The target was stress response regulator protein 1, possibly a single domain of it. Its binding site was a largely helical surface on which a patch of small side chains, mostly alanines, lay among arginines, lysines and a few acidic residues.

Target sequence: MFSIILPRVAPLPGYTELAPPAQAVAAPVRSDALAGLRVLCVDNDEEILDGMRALLGRWQVQVITAATVDQALEKIAERPQVMLVDYHLHDRMDGLDALVALRDAAGYPLPGALLTADGRDELKRMARERGYRVLTKPIKPASLRAFLGALRDAQ

Starting minibinder: NSEEELKELKRRLLDDMMEGYYRAGEKIVREIAKYIKDPEYVGYIRDEINDYLDDLYDEFEANL

This is the structural model for those sequences.
Amino acid sequence: MFSIILPRVAPLPGYTELAPPAQAVAAPVRSDALAGLRVLCVDNDEEILDGMRALLGRWQVQVITAATVDQALEKIAERPQVMLVDYHLHDRMDGLDALVALRDAAGYPLPGALLTADGRDELKRMARERGYRVLTKPIKPASLRAFLGALRDAQ
Amino acid sequence: NSEEELKELKRRLLDDMMEGYYRAGEKIVREIAKYIKDPEYVGYIRDEINDYLDDLYDEFEANL
């Protein structure tokens, strides 16, 4: 257990940090191991899509988002390399059917995962039968990163 | 403040550690797949490993 008594004074309103020094003795910026990976995220909740853009962006992933199945079908033209699809899309089909429809529309191998708050054994079995993993919400960054890394290693 | 900074440091360390465990899990599954040719059963093993790691992650987060 760590226990400290620290007096703290909140910064005054309008406090401004100094501009950084002009010169950089730069080490080259290293690309992330996932840099350039094109990931299609399908979810009807815009806050979820915003969160996925922020998270995947930290890894220099090229994030493609769609709020509906029809939008996702249009985004196939951007040639995603992997799909992350929410199970409950509140659309004309669920996320598992959407994964299959998107793969068929792509016409090339397109791996993916189903995202759900309830990853019960039956849904996992149904997804495995169609070749897809289930990632349980809330999505843990370390789990997602390992999933994408494994896909990239196989390519 | 210091408590918030310490909690954020603990979370960053937890995330780094858990990434290592998830990656090790994928390596184990890849090795198992060399000997088990049923893709459904390999997928089941992968799901069980990841479920365990998700539960472990939750347990550690609860204790930050």

The binder had 64 residues, so all higher residue numbers belong to the target; mutations always refer to the binder. Its helix 1 covered target A142, S143, A146 and A150, while helix 2 faced K124, R128, R133 and K140. Each round mutated the working design, the best obtained up to that point. None of these binders was made or assayed; all structures and binding effects were computed.

## Round 1

The binder with Y22L+E40M+Y44R+D51P was expected to bind far less avidly than the starting design. No reliable complex emerged. The original residues had covered the alanine patch and engaged target R128 and K124, and proline may also have disrupted helix 2.

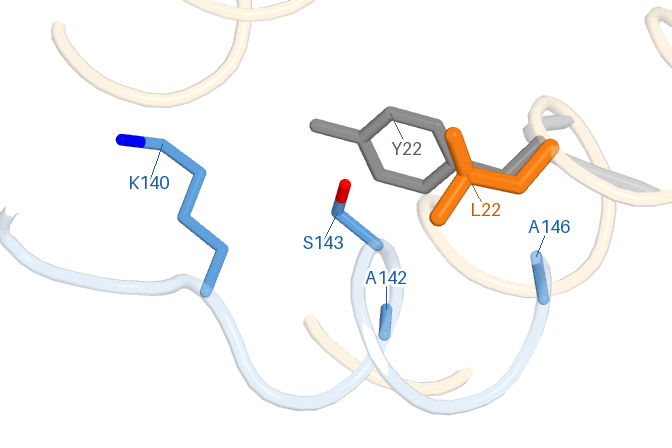
Y22L superimposed on the earlier pose near target K140, A142, S143 and A146, with the old side chain gray, the new one orange and target residues blue. These views use one predicted model apiece and draw its polar contacts as dashes; the text goes by what most predictions agree on, which may be fewer bonds.

## Round 2

Y22M+D51Y was predicted to weaken binding greatly. Binder M22 kept S143 and A146 but lost A142. Y51 exchanged the K124 salt bridge for packing and a hydrogen bond to the V134 backbone. The binder moved, and its new contacts apparently failed to replace the old ones.

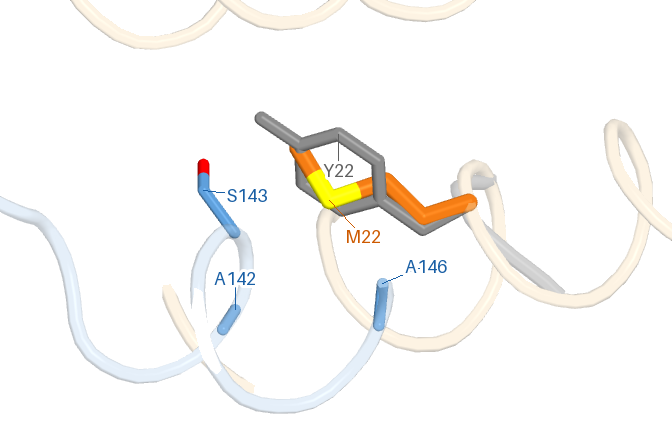
Y22M in the new pose, beside target A142, S143 and A146.

## Round 3

With R23H+E40V+D47N+D58E, much weaker binding appeared likely in the model. Binder E58 still paired with K140, but V40 and N47 gave up their salt bridges to R128. Neutralizing these helix 2 acids plausibly contributed, even though binder D51 now paired with that arginine.

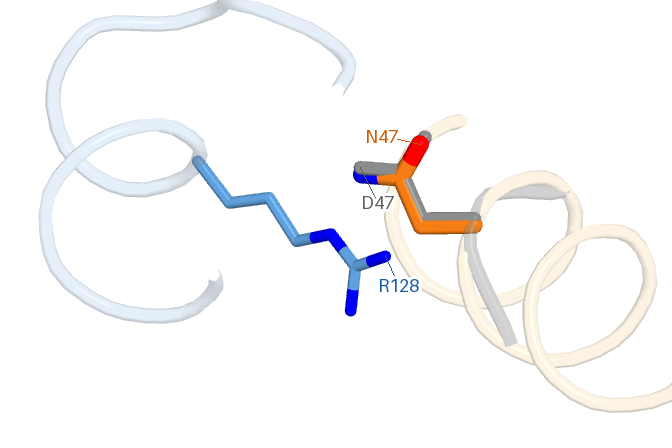
D47N in the new pose, beside target R128.

## Round 4

The binder with D15N+Y22F+R23K+E40H was expected to bind about as avidly as the working design, which was retained. Binder F22 still lay against A142 and S143, suggesting that the tyrosine hydroxyl was dispensable. H40 lost the R128 salt bridge and K23 approached the like-charged R145, perhaps offset by new contacts from N15 to A142 and N50 to R133.

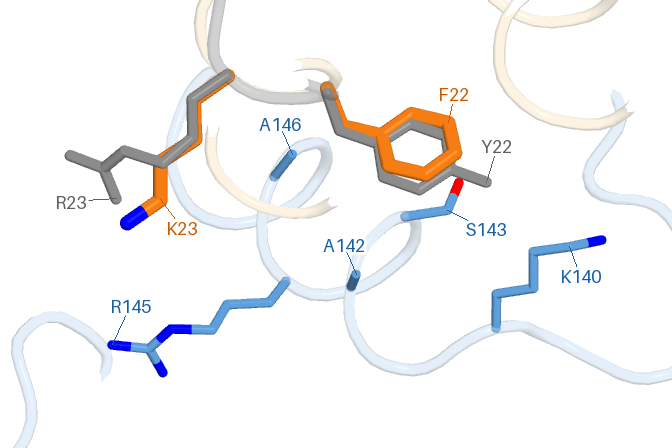
Y22F+R23K with target K140, A142, S143, R145 and A146.

## Round 5

E5D+E19D+R23H+Y57M weakened predicted binding. The shorter binder D19 kept its salt bridge to R145 but no longer packed against it or A142, and M57 kept K140 while also losing A142. Preserving charge may not have been enough without the surrounding packing.

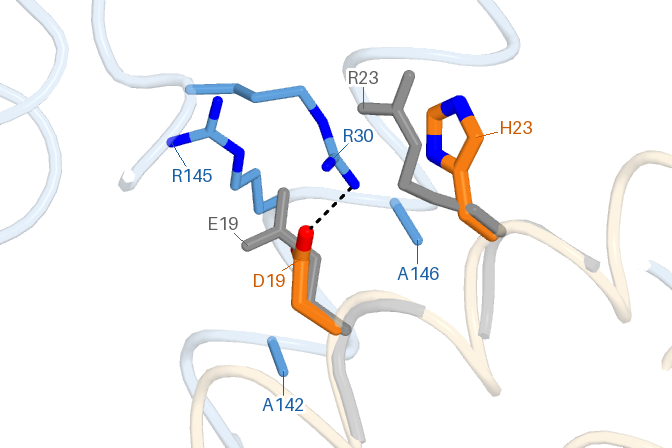
E19D+R23H in the new pose, with target R30, A142, R145 and A146.

## Round 6

With Y22L+E26W, the binder was predicted to hold the target far more loosely. On helix 1, L22 lost A142, while W26 kept A150 but could not form the R133 salt bridge. Either the missing ring at position 22 or the added bulk at 26 could have displaced the helix.

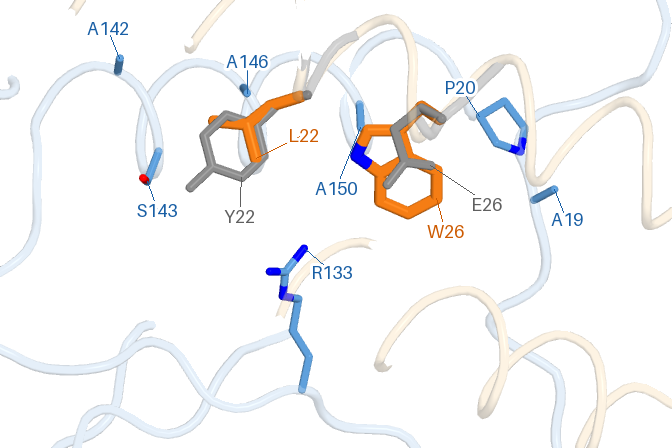
Y22L+E26W in the new pose, near target R133, A142, S143, A146 and A150.

## Round 7

The binder with E3N+D15E+E19H+D47R was expected to bind far less avidly than the working design. Binder R47 put a positive charge beside R128, where an acid had been paired, and H19 lost the R145 salt bridge. A new bridge from binder E15 to target R58 evidently did not compensate.

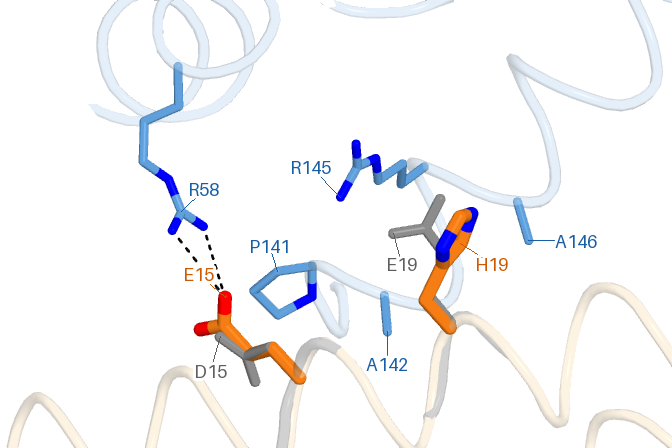
E19H+D15E in the new pose, with target R58, P141, A142, R145 and A146.

## Round 8

E26I+E40D+D47E+D51E was computed to weaken binding. The exchanged helix 2 acids all kept their salt bridges, but binder Y44 came off R128, and I26 traded the R133 bridge for contact with A146. Side-chain length may have mattered, although the contacts did not single out a cause.

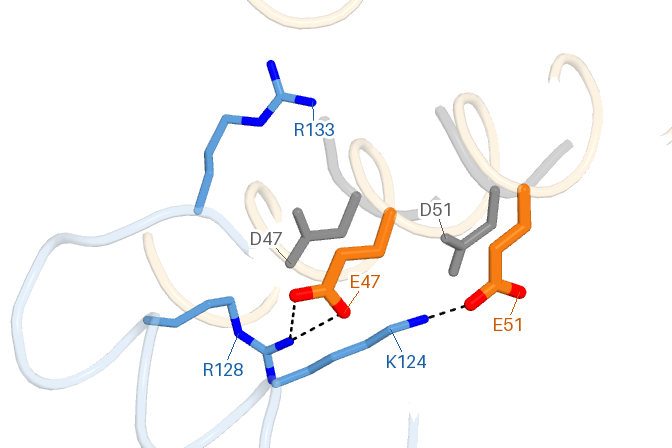
D47E+D51E with target K124, R128 and R133.

## Round 9

With E19W+Y22N+R46D+D47Y, the prediction pointed to a large loss of binding. The binder could not be placed reliably, so its new contacts were unknown. The mutations removed acids that had paired with R145 and R128, along with the ring covering the alanine patch.

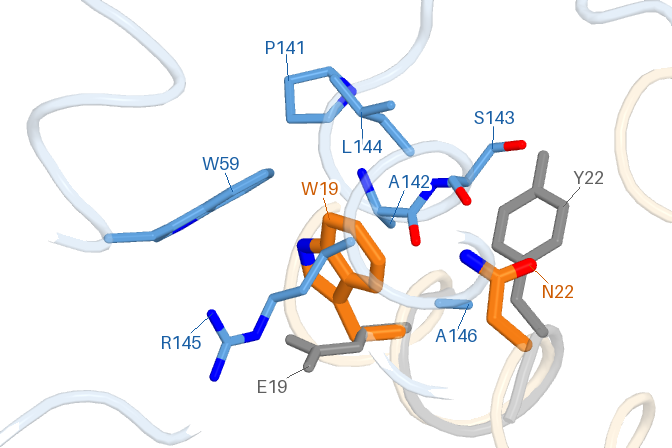
E19W+Y22N superimposed on the earlier pose, near target A142, S143, R145 and A146.

## Round 10

The binder with E5L+Y22I+E26M+R46H was expected to bind much less avidly than the working design. Again no dependable complex was obtained. Binder Y22 had rested on the alanine patch, and E26 and R46 had both met R133, so several supports were probably disturbed together.

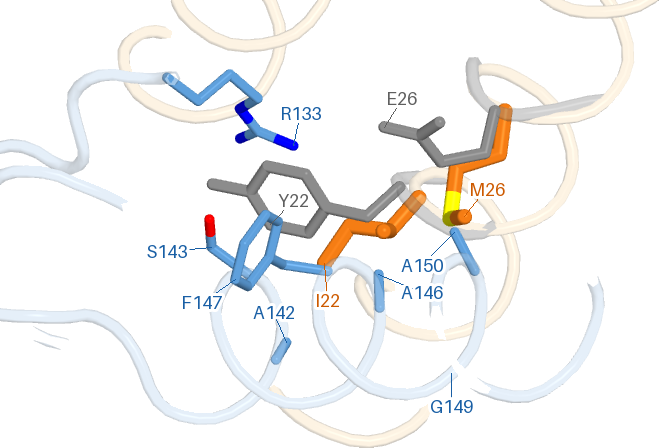
Y22I+E26M superimposed on the earlier pose, near target R133, A142, S143, A146 and A150.

## Round 11

N1W+L6T+E40D+D47Y sharply reduced predicted binding. Binder positions 1 and 6 lay outside the interface. Y47 left R128 for K124 and V134, and Y44 also lost R128. D40 kept its salt bridge but sat near the acidic E129. As in round 2, a tyrosine reaching V134 seemed a poor substitute for a charge pair.

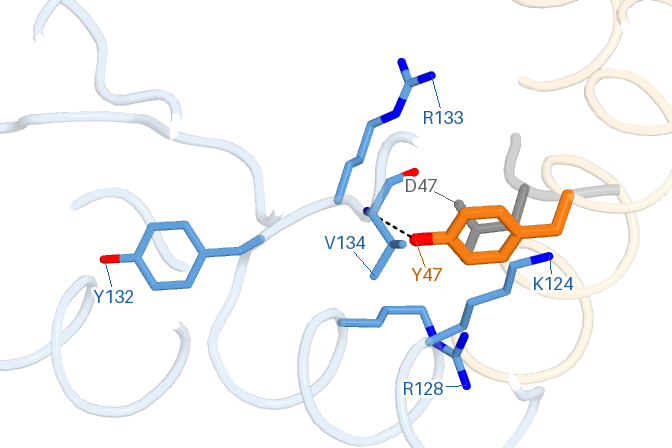
D47Y with target K124, R128, Y132, R133 and V134.

## Round 12

With R23Y+L64I, tighter binding appeared likely in the model, and this variant became the working design. Binder R23 had only grazed A146, whereas Y23 packed against target V29 and A150 and hydrogen-bonded to D153. In the adjusted pose, binder R30 bonded to the A150 backbone and N50 met R133, although Y22 lost A146 and E40 lost its R128 bridge. Because position 64 made no lasting contact, the tyrosine was the likelier contributor, but it was not tried alone.

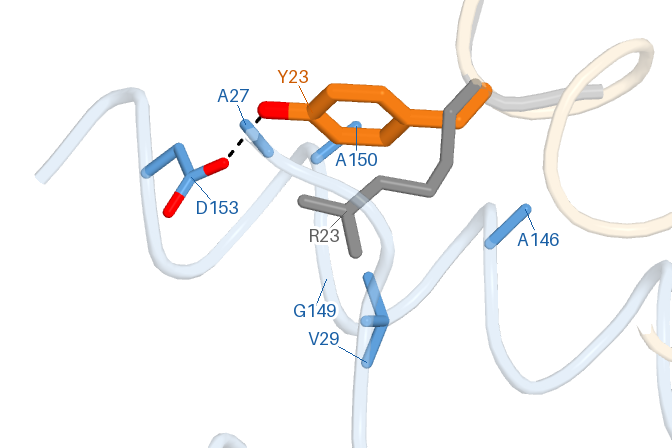
R23Y in the new pose, near target V29, A146, A150 and D153.

## Round 13

The binder with E26I+R30Y+E40T+E48D was expected to bind about as avidly as the working design and was not kept. Binder I26 exchanged the R133 salt bridge for packing on A146, and Y30 lost the arginine's contacts with A150 and A154. T40 removed an acid from beside E129, which may have balanced those losses.

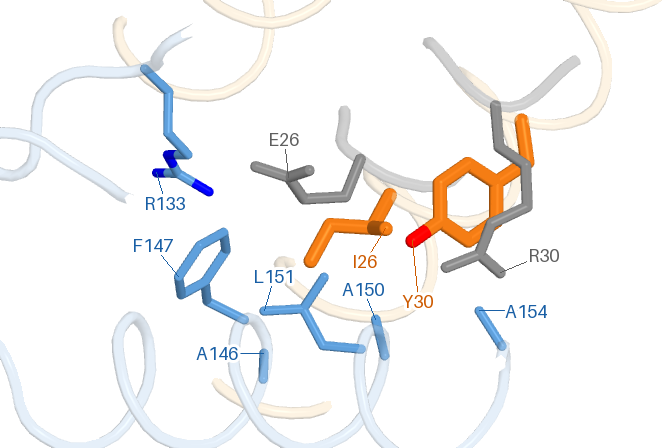
E26I+R30Y near target R133, A146, A150 and A154.

## Round 14

L13E+G20P+R30M+F60L improved predicted binding, and all four mutations were carried forward. Binder positions 13, 20 and 60 made no persistent target contact, and M30 packed on A150 in place of the arginine's hydrogen bond. Elsewhere, binder D15 settled against P141 and A142 and bonded to the A142 backbone. The benefit may have been indirect, since the mutated residues' own contacts did not explain it.

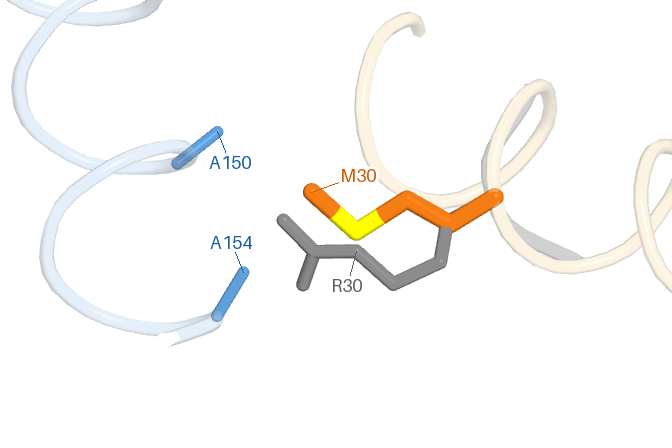
R30M in the new pose, with target A150 and A154.

## Round 15

With R12E+E40D+N50D+D58R, the binder was predicted to bind far more weakly. Binder R58 lost the aspartate's salt bridge to K140, and D15 lost its bond to the A142 backbone. New bridges from binder D50 to R133 and D54 to K140 apparently did not make up the difference.

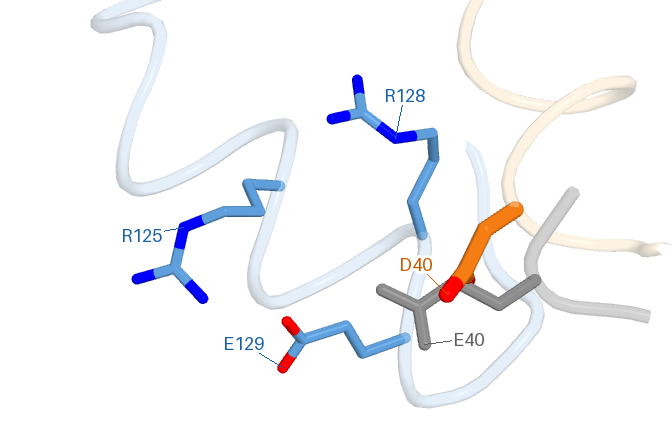
E40D with target R125, R128 and E129.

## Round 16

The binder with N50W+Y57S was expected to bind far less avidly than the working design. Binder W50 kept R133 and added a hydrogen bond to S143, and S57 still touched K140, though M30 lost A150. These contacts explained little; crowding at position 50 or reduced cover of the lysine were both possible.

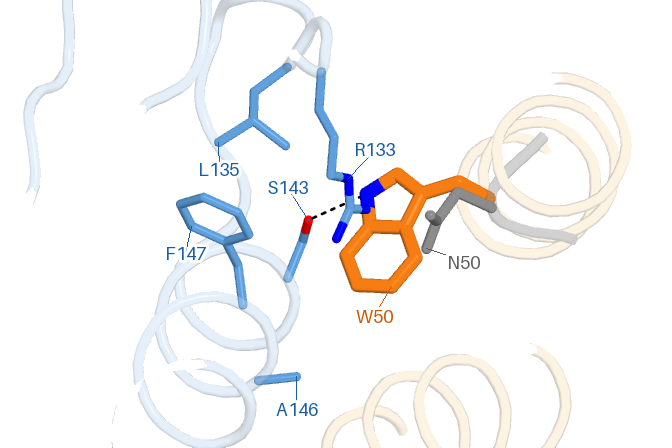
N50W with target R133, L135, S143, A146 and F147.

## Round 17

R46H+D58A was computed to weaken binding severely. Binder H46 replaced a like-charge approach to R133 with a hydrogen bond, seemingly a favorable exchange. However, A58 could not pair with K140, and binder D54 and N50 came away from K140 and R133, respectively. As in round 15, losing the acid at position 58 was a plausible cause.

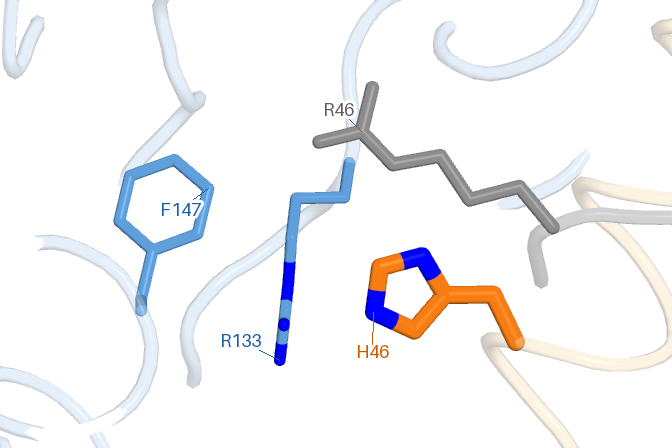
R46H with target R133 and F147.

## Round 18

With D15V+E26Q, the model pointed to weaker binding. Binder V15 preserved packing on P141 and A142 but lacked a polar group for the backbone hydrogen bond. Q26 lost the R133 salt bridge and only brushed the alanine patch, apparently offering neither charge nor firm packing.

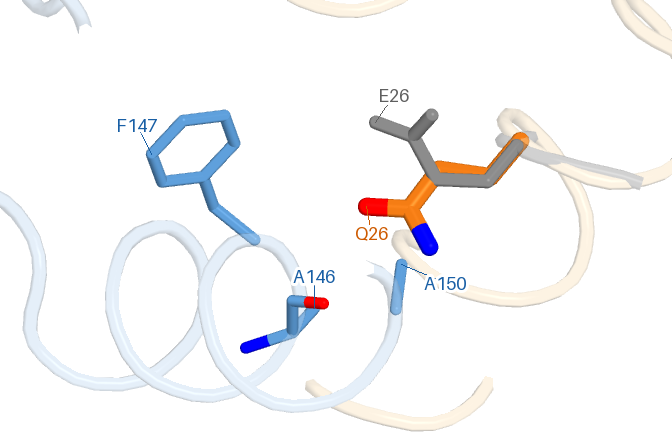
E26Q in the new pose, with target A146, F147 and A150.

## Round 19

The binder with D15N+E26I+E40V+E48K was expected to bind more avidly than the working design and replaced it. Unlike valine, binder N15 kept the bond to the A142 backbone. I26 gave up R133 but covered A146 and A150, V40 removed the acid near E129, and K48 made no lasting contact. Nonpolar packing plausibly suited the alanines, but E26I had also accompanied a loss in round 8 and no change in round 13, so the gain could be assigned only to the combination.

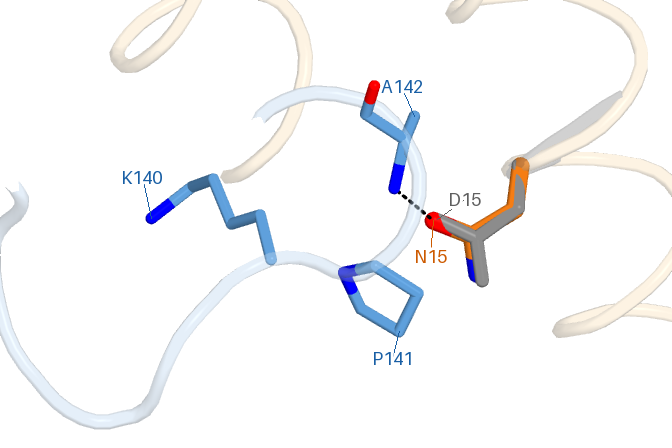
D15N in the new pose, with target K140, P141 and A142.

## Resulting design and target preferences

The round 19 design was the best overall and was predicted to bind far better than the start, with a confidently modelled interface. It carried L13E+D15N+G20P+R23Y+E26I+R30M+E40V+E48K+F60L+L64I.

Final sequence: NSEEELKELKRRELNDMMEPYYYAGIKIVMEIAKYIKDPVYVGYIRDKINDYLDDLYDELEANI

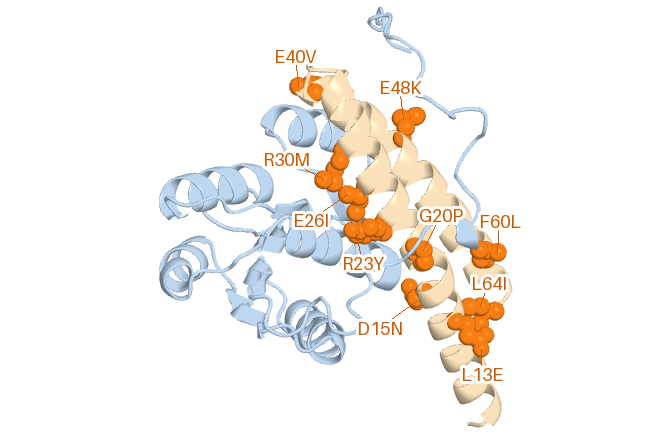
The whole final complex, with the target pale blue, the binder pale orange and side chains differing from the start as orange spheres.

On binder helix 1, the predictions favored close packing over the alanine patch, with polar contacts at its edges. This meant aspartate or asparagine at position 15 for the A142 backbone, glutamate at 19 for R145, an aromatic ring at 22 over A142 and S143, and tyrosine at 23 reaching A150 and D153. Position 26 accommodated either glutamate paired with R133 or, in a suitable background, isoleucine on A146 and A150.

On helix 2, they favored acids facing the target's basic residues: D47 for R128, D51 for K124 and D58 for K140, with Y44 and Y57 packed against R128 and K140. Position 40 did not need a charge.

The changes to avoid were a nonaromatic residue at 22, replacement of the acids at 19, 47, 51 or 58 (even by another acid), and loss of the ring at 57. Variants altering R46 or N50 also had weaker predicted binding. Because every round combined mutations, these preferences were inferred from recurring patterns rather than isolated effects.